Tuning a minibinder against a bacterial aldoketomutase

A tryptophan, set in a loop between an arginine and a proline, is the most distinctive residue of this site on aldoketomutase from Pseudomonadota. Nearby lie strands carrying tyrosines and a leucine, and a long loop rich in polar residues.

Target sequence: MTVWLRQYCFNVKDIEASIKFYEAIGLECTSRTQITDEIKEAVLENPTRGAWLQLAENSTIEGPINMGTAFWKLYIYTDDCQGAYDRAMAAGAKSHTAPYKMERWPTTVAFVECPDGYLIEFLQRDEAPTENTAGGTPRDQNINC

Starting binder, 63 residues: ERRYNYGDFEVIIRVKDGRLYAYIREKDGEEEELVLSIPYHESDNIDDYYELIFDVLDNYLNR

This is the structural model for those sequences.
């Protein structure tokens, strides 16, 4: 038996505003569904890869989305962290951290809040990990090398 | 096992007893820290786990 995570769903206050925001940063809305009288859902994805971001507008929720303490951050990987950050800012995001290169590993990260206040990390891997085989351990027959 | 250089770290991947283990070690240190342990079937291709391992590692390092 095999199980895997496929998508994550977040409550949003205004689903059409959220769709516009995530499309501005490069995701594509691939479905809109009326689930119940009170709940609309949408899926945002990159059609060629990655997990799906699902959004739900639930009319029974009063006031702004309550961030509470359970949600930490949404990771969005990108090959252009500065570009993703700039597009998010142009679409109304609130900045927490402008693009910053890590000192100890080759990544560039930025942090913004979406319109509902969810923290988003844009993460760019600046250099691919490199396999170390110099003077190294022989590969086992049972690993696919 | 496989070993990768990644910034200041070496990443060590071992397959043993039906599981894949990924460790991180500072390049000038000796202590290995376990980052990931998942089931691994003998017919699996370890290259198919590359993206998962480094996605998990990026999150671990960002904490």
């Amino acid at each position: 038996m095999t199980v895997w995570l496929r998508q994550y769903c977040f409550n949003v206050k205004d689903i059409e505003a959220s769709i516009k925001f995530y499309e501005a940063i490069g995701l594509e809305c691939t479905s809109r569904t009326q689930i119940t009288d009170e709940i609309k859902e949408a899926v945002l994805e990159n059609p060629t890869r990655g997990a799906w971001l699902q959004l739900a507008e639930n009319s029974t929720i009063e006031g702004p989305i309550n961030m509470g303490t359970a949600f930490w951050k949404l990771y969005i990987y990108t090959d252009d962290c500065q570009g993703a950050y700039d597009r998010a800012m142009a679409a109304g995001a609130k900045s927490h951290t402008a693009p910053y290169k890590m000192e100890r590993w080759p990544t560039t990260v930025a942090f913004v809040e979406c319109p509902d206040g969810y923290l988003i990390e844009f993460l760019q891997r600046d250099e691919a990990p490199t396999e170390n085989t110099a003077g190294g351990t022989p590969r086992d027959q049972n690993i696919n090398c | 096992e496989r070993r990768y250089n990644y910034g200041d770290f070496e990443v060590i991947i071992r397959v043993k007893d039906g599981r894949l283990y990924a460790y991180i070690r500072e390049k000038d240190g000796e202590e290995e820290e376990l980052v990931l342990s998942i089931p691994y079937h003998e017919s699996d291709n370890i290259d198919d786990y590359y993206e998962l391992i480094f996605d998990v590692l990026d999150n671990y390092l960002n904490r």

All structures and binding effects here were predicted by computer, and none was measured in a lab. The starting binder had no reliably predicted binding mode. Each step mutated the best design so far and was compared with it.

The first step, N5Q in the binder's first strand with E42K in a loop, made no real difference in silico. Neither version settled convincingly on the target, so there were no contacts to compare, and the starting design stayed.

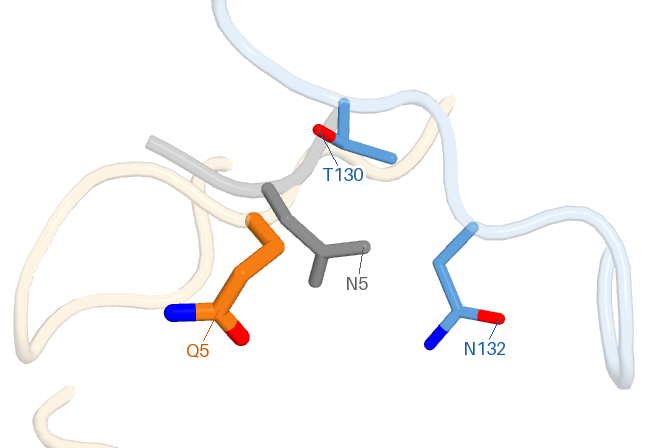
N5Q near target Thr130 and Asn132, with the old side chain in gray, the new one in orange and target residues in blue. Here and below, any dashes link polar atoms that lie close in one sampled model; the discussion ignores those that don't recur across predictions.

Next came D58W, in the binder's helix, which strengthened the modelled interaction. The binder now had a defined placement, with Trp58 lying against target Tyr77, Thr107, Leu123, Gln124 and Arg125 and hydrogen bonding to Thr107. A broad indole ring can cover such a patch of strands while offering a polar NH, which probably made it a better anchor than the small, charged aspartate. Trp58 was kept.

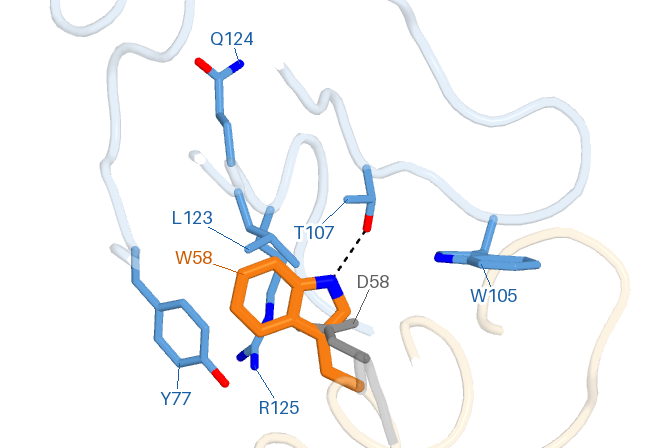
D58W with target Tyr77, Trp105, Thr107, Leu123, Gln124 and Arg125.

Combining N5E, W58D and N62F gave a variant that underperformed in silico and was dropped. Its placement became uncertain again. Removing Trp58 was the obvious suspect, but binder Asn62 had also hydrogen bonded to target Trp105, which a phenylalanine side chain cannot do, and Asn5 had paired with Thr130 through the backbone.

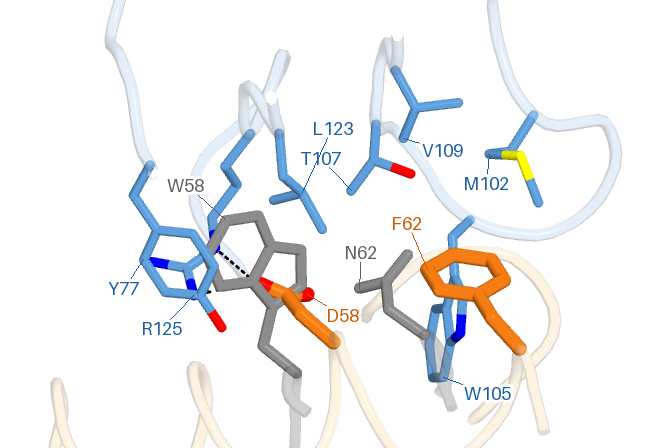
W58D and N62F with target Tyr77, Trp105, Thr107, Leu123 and Arg125.

With N5Q, Y6D, E26K and W58F, the modelled interaction got much weaker, and the set was discarded. No dependable pose remained. Binder Tyr6 had rested on target Trp105, Pro106 and Pro129, an unlikely home for a carboxylate, and Glu26 had formed a salt bridge with Arg104, which lysine would be expected to repel. Phe58 also lacked the indole NH. Any of these could have contributed.

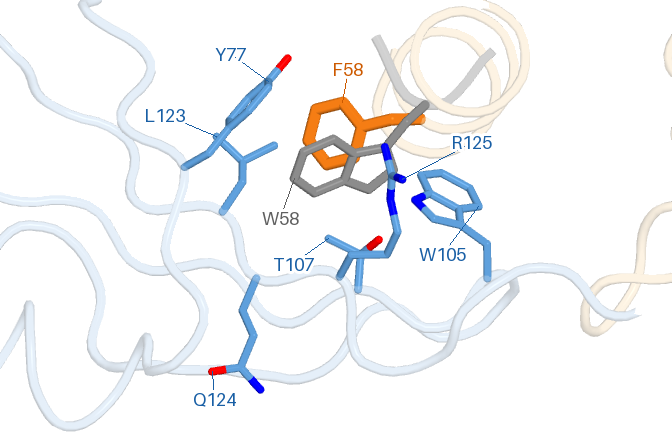
W58F, with the variant overlaid on the earlier design's pose, beside target Tyr77, Thr107, Leu123 and Arg125.

Y4F on its own underperformed in silico and was not adopted. Binder Tyr4 had lain along target Pro129, Thr130 and Glu131, and without its hydroxyl the binder could no longer be placed with confidence. No hydrogen bond had been seen for that hydroxyl, so the contacts left the loss unexplained.

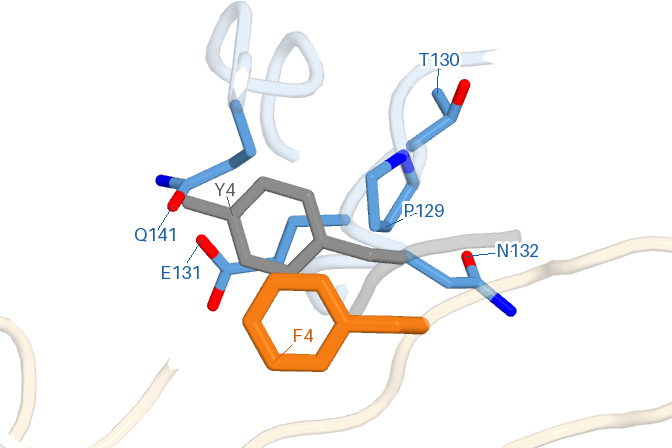
Y4F beside target Pro129, Thr130 and Glu131.

E1S, Y4F and F54W together outperformed the best design so far in silico, and all were carried forward. Binder Phe4 touched target Thr130 and Glu131, while position 1 made no lasting contact. Trp54 sat on Pro129 as Phe54 had, although the backbone hydrogen bond from position 54 to Arg125 disappeared, as did one from binder Tyr50 to Pro129. The larger ring may have covered the proline better, but no mutation could be credited separately. The effect of Y4F evidently depended on its company.

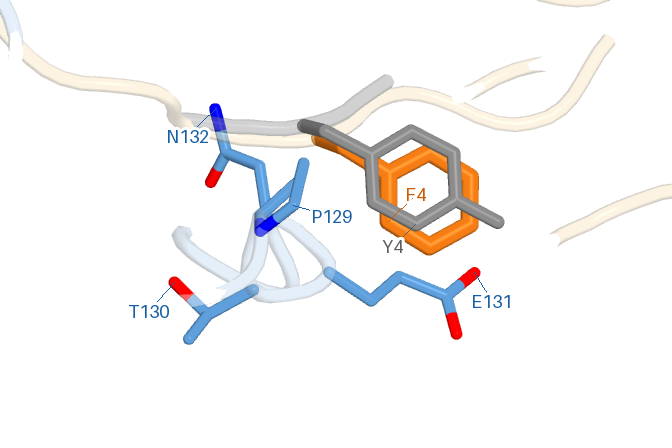
Y4F with target Pro129, Thr130, Glu131 and Asn132.

The modelled interaction grew stronger with N5S and E26D, and both stayed. Binder Ser5 preserved the backbone pairing with target Thr130, Asp26 preserved the salt bridge to Arg104, and Phe4 regained its contact with Pro129. Perhaps the shorter side chains let the binder's sheet sit more snugly while keeping the same chemistry.

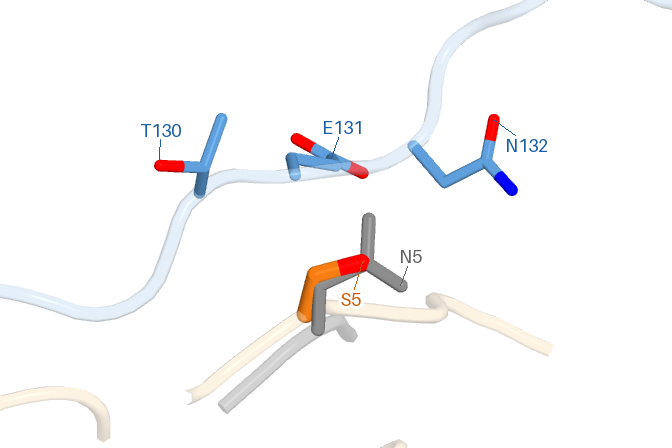
N5S beside target Thr130, Glu131 and Asn132.

W54R with R63S underperformed badly in silico and was rejected. The prediction no longer fixed the binder in place. Its Arg63 had only grazed target Tyr75, so the likelier cause was trading the Trp54 ring on Pro129 for a flexible positive side chain near the target's Arg125.

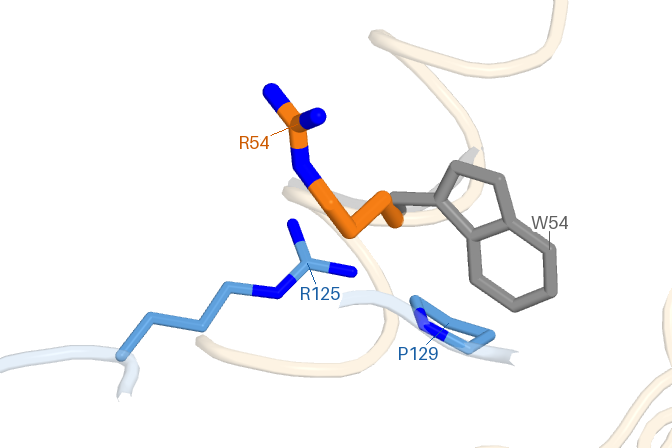
W54R, with the variant overlaid on the earlier design's pose, near target Arg125 and Pro129.

Y6E, R14F and N59Y left the modelled interaction far weaker, so none was retained. The binding mode was again unresolved. Binder Tyr6 had nestled among target Trp105, Pro106, Ala128 and Pro129 and hydrogen bonded to the Glu127 backbone, a job poorly suited to glutamate. Asn59 had hydrogen bonded to Tyr77, where a bulky ring might not fit, while Arg14 had been peripheral.

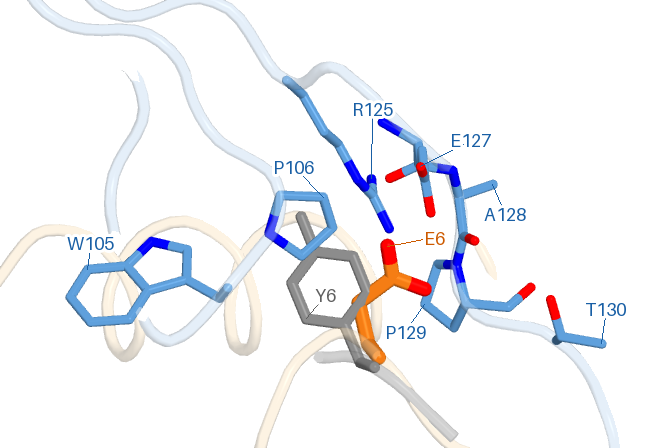
Y6E, with the variant overlaid on the earlier design's pose, among target Trp105, Pro106, Glu127, Ala128 and Pro129.

A variant carrying R2E, R14A, L61F and N62Q fell far behind in silico and was set aside. It had no trustworthy pose. R2E turned the salt bridge partner of target Glu131 into a like charge. Binder Leu61 had packed against Trp105 and Asn62 had hydrogen bonded to it, so enlarging both may also have crowded that tryptophan.

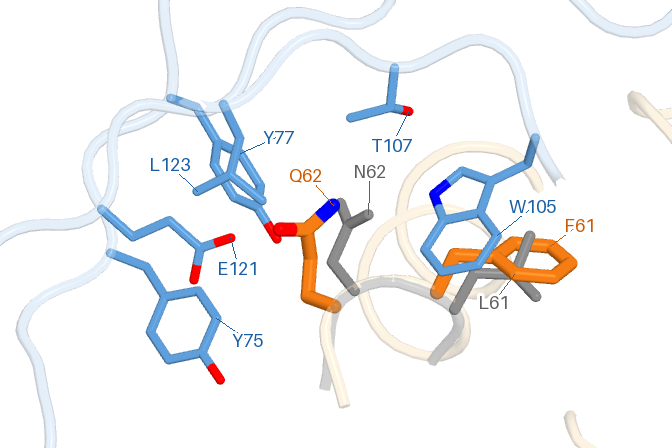
N62Q and L61F, with the variant overlaid on the earlier design's pose, near target Tyr77, Trp105 and Leu123.

S1E, K16E, W58D and N62H weakened the modelled interaction and were not kept. Here the contacts rearranged. Binder Asp58 formed a salt bridge with target Arg125, and His62 left Trp105 for Tyr75, Val109 and Glu121. Position 1 lost a hydrogen bond to Asp140, and binder Asn59 came off Tyr77. New polar contacts elsewhere on the helix, including binder Glu51 with target Arg49, apparently did not make up for the losses.

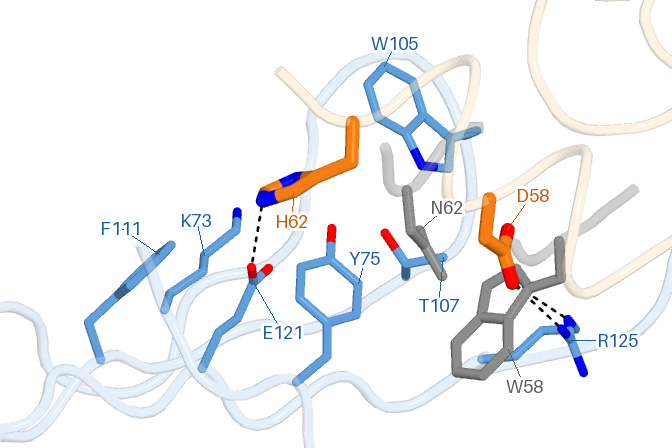
N62H and W58D with target Tyr75, Trp105, Thr107, Glu121 and Arg125.

After Y6E, W54Y, W58T and L61M, the modelled interaction was much weaker, and the best design so far stood. The binder had no clear placement. These mutations altered its packing on the target's prolines, strand patch and Trp105 all at once, so the blame could not be divided.

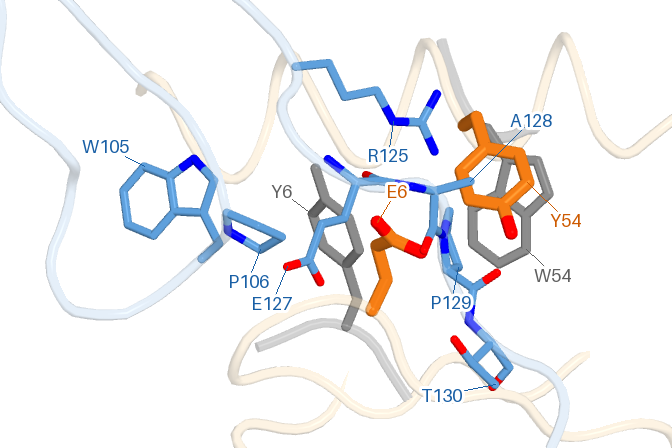
Y6E and W54Y, with the variant overlaid on the earlier design's pose, near target Trp105, Pro106, Arg125 and Pro129.

The pair H41D and Y50L outperformed the best design so far in silico and was adopted. Neither binder position, one in a loop and one in the helix, held a steady contact with the target before or after. Any benefit was presumably indirect, perhaps through the binder's own fold.

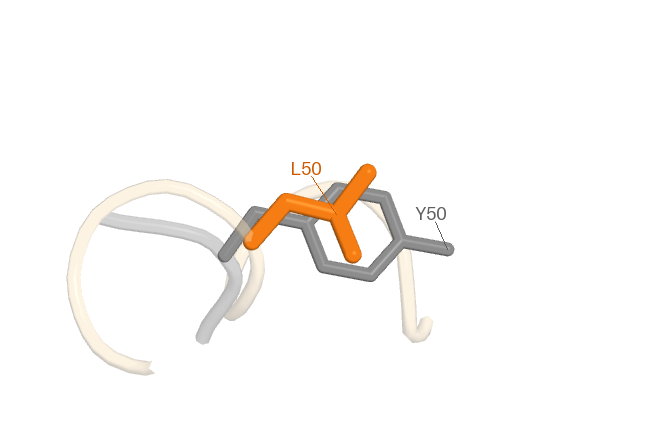
Y50L, with no target residue close enough to draw.

I24V with N45T left the modelled interaction essentially unchanged and was not taken forward. Both were modest substitutions, in a binder strand and loop, at positions that did not engage the target.

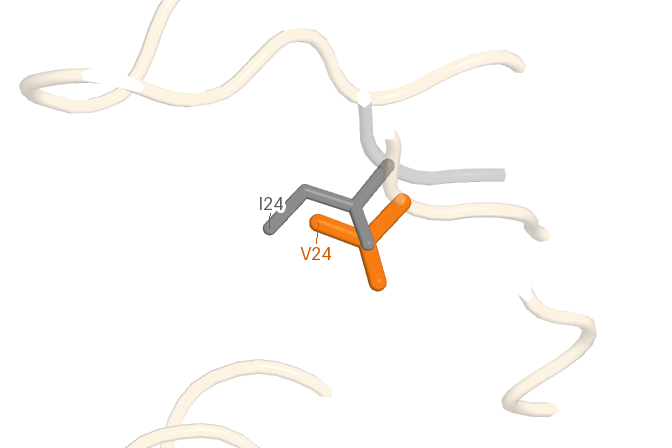
I24V, with no target residue near enough to show.

F4W, Y6I, F9Y and W58F underperformed by a wide margin in silico and were discarded. Binder Trp4 kept the contacts of Phe4, and Tyr9 added a hydrogen bond to target Arg104. Ile6, however, reached only Pro106 and Pro129, and Phe58 only Arg125. Binder Asn59 also lost its packing on Tyr77, and Asn62 its hydrogen bond to Trp105. This suggested that hydrophobicity alone was insufficient at positions 6 and 58.

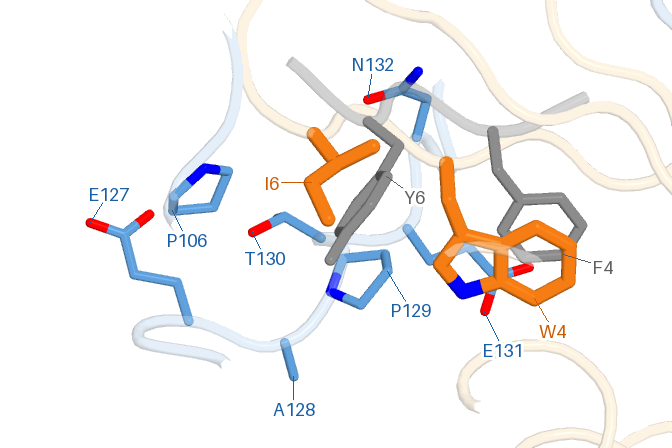
Y6I and F4W along target Pro106, Glu127, Pro129, Thr130 and Glu131.

The modelled interaction weakened sharply with F4M, S5N, L57I and L61F, which were all dropped. No convincing pose emerged. Binder Phe4 had covered target Pro129 through Glu131, and Ser5 had by now been hydrogen bonding to Asn132 as well as Thr130. Disturbing that strand could have mattered, as could replacing Leu61 against Trp105. Leu57 had only brushed Pro129.

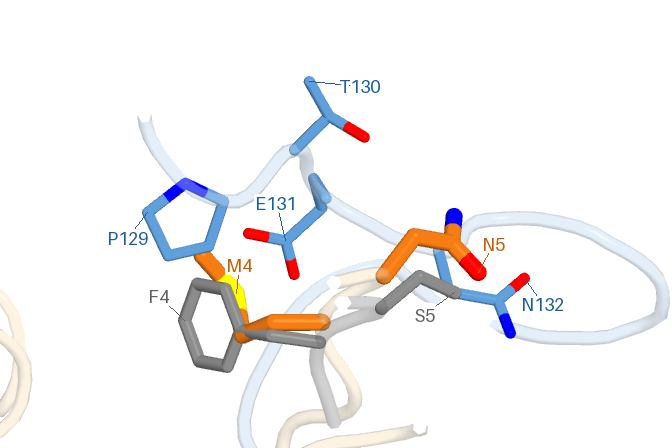
F4M and S5N beside target Pro129, Thr130, Glu131 and Asn132.

V35L, S37N, Y49H and L52E made the modelled interaction stronger and were carried forward. These positions, in the binder's fourth strand and helix, had no persistent target contact in either version, so the interface offered no explanation.

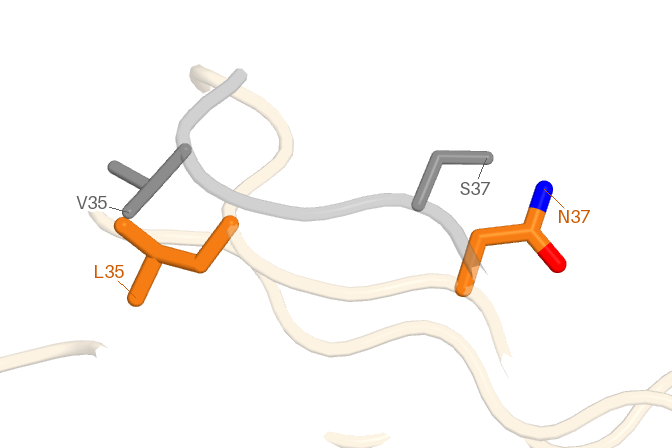
V35L and S37N, with no target residue within drawing range.

W54L with W58D greatly underperformed in silico and was rejected. Binder Leu54 still touched target Pro129, and Asp58 hydrogen bonded to Tyr77, touched Leu123 and, like Asp55, formed a salt bridge with Arg125. But position 58 lost Thr107 and Gln124, binder Ser5 lost its hydrogen bond to Asn132, and Tyr6 lost Glu127 and Ala128. The added charge pairs seemed a poor exchange for the tryptophans.

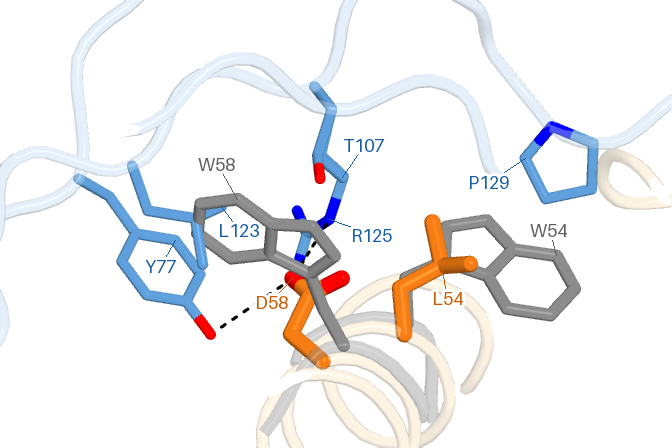
W58D and W54L, with the old binder overlaid on the new pose, near target Tyr77, Thr107, Leu123, Arg125 and Pro129.

The best design overall combined D58W, E1S, Y4F, F54W, N5S, E26D, H41D, Y50L, V35L, S37N, Y49H and L52E. It far outperformed the start in silico and had a confidently predicted interface.

Final binder: SRRFSYGDFEVIIRVKDGRLYAYIRDKDGEEEELLLNIPYDESDNIDDHLEEIWDVLWNYLNR

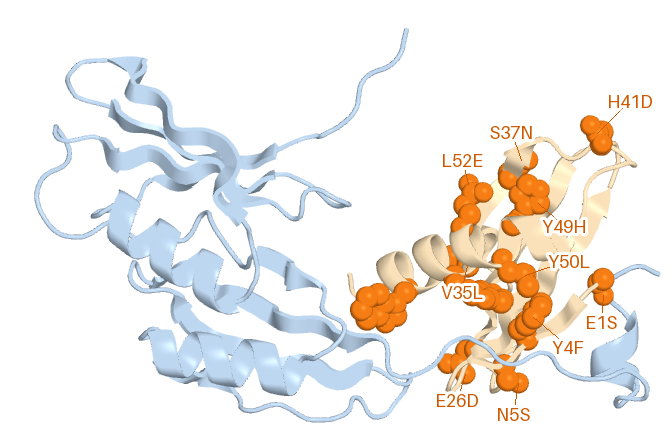
The final complex, with the target in pale blue, the binder in pale orange and side chains that differ from the start as orange spheres.

For this target, the predictions favor above all a tryptophan at binder position 58, spanning the strand patch around Tyr77, Thr107 and Leu123. It was the only mutation to help when tested alone. On the same helix they favor Trp54 against target Pro129, a small amide at 59 for Tyr77, and Leu61 with Asn62 against Trp105.

They also favor a binder strand running along the target's long loop, with backbone pairing from Arg3 to Asn132 and from Ser5 to Thr130, an aromatic ring at 4, and Tyr6 among Trp105 and the prolines. Complementary charges complete the interface: binder Arg2 meets target Glu131, Asp8 and Asp26 meet Arg104 with Phe9 packed alongside, and Glu51 meets Arg125.

The changes to avoid, judging mostly from combined mutations, are smaller side chains at 58, acids or isoleucine at 6, arginine or leucine at 54, bulkier residues at 59, 61 and 62, and charge reversals at 2 or 26. New salt bridges did not rescue the predicted binding once the large aromatic contacts were gone.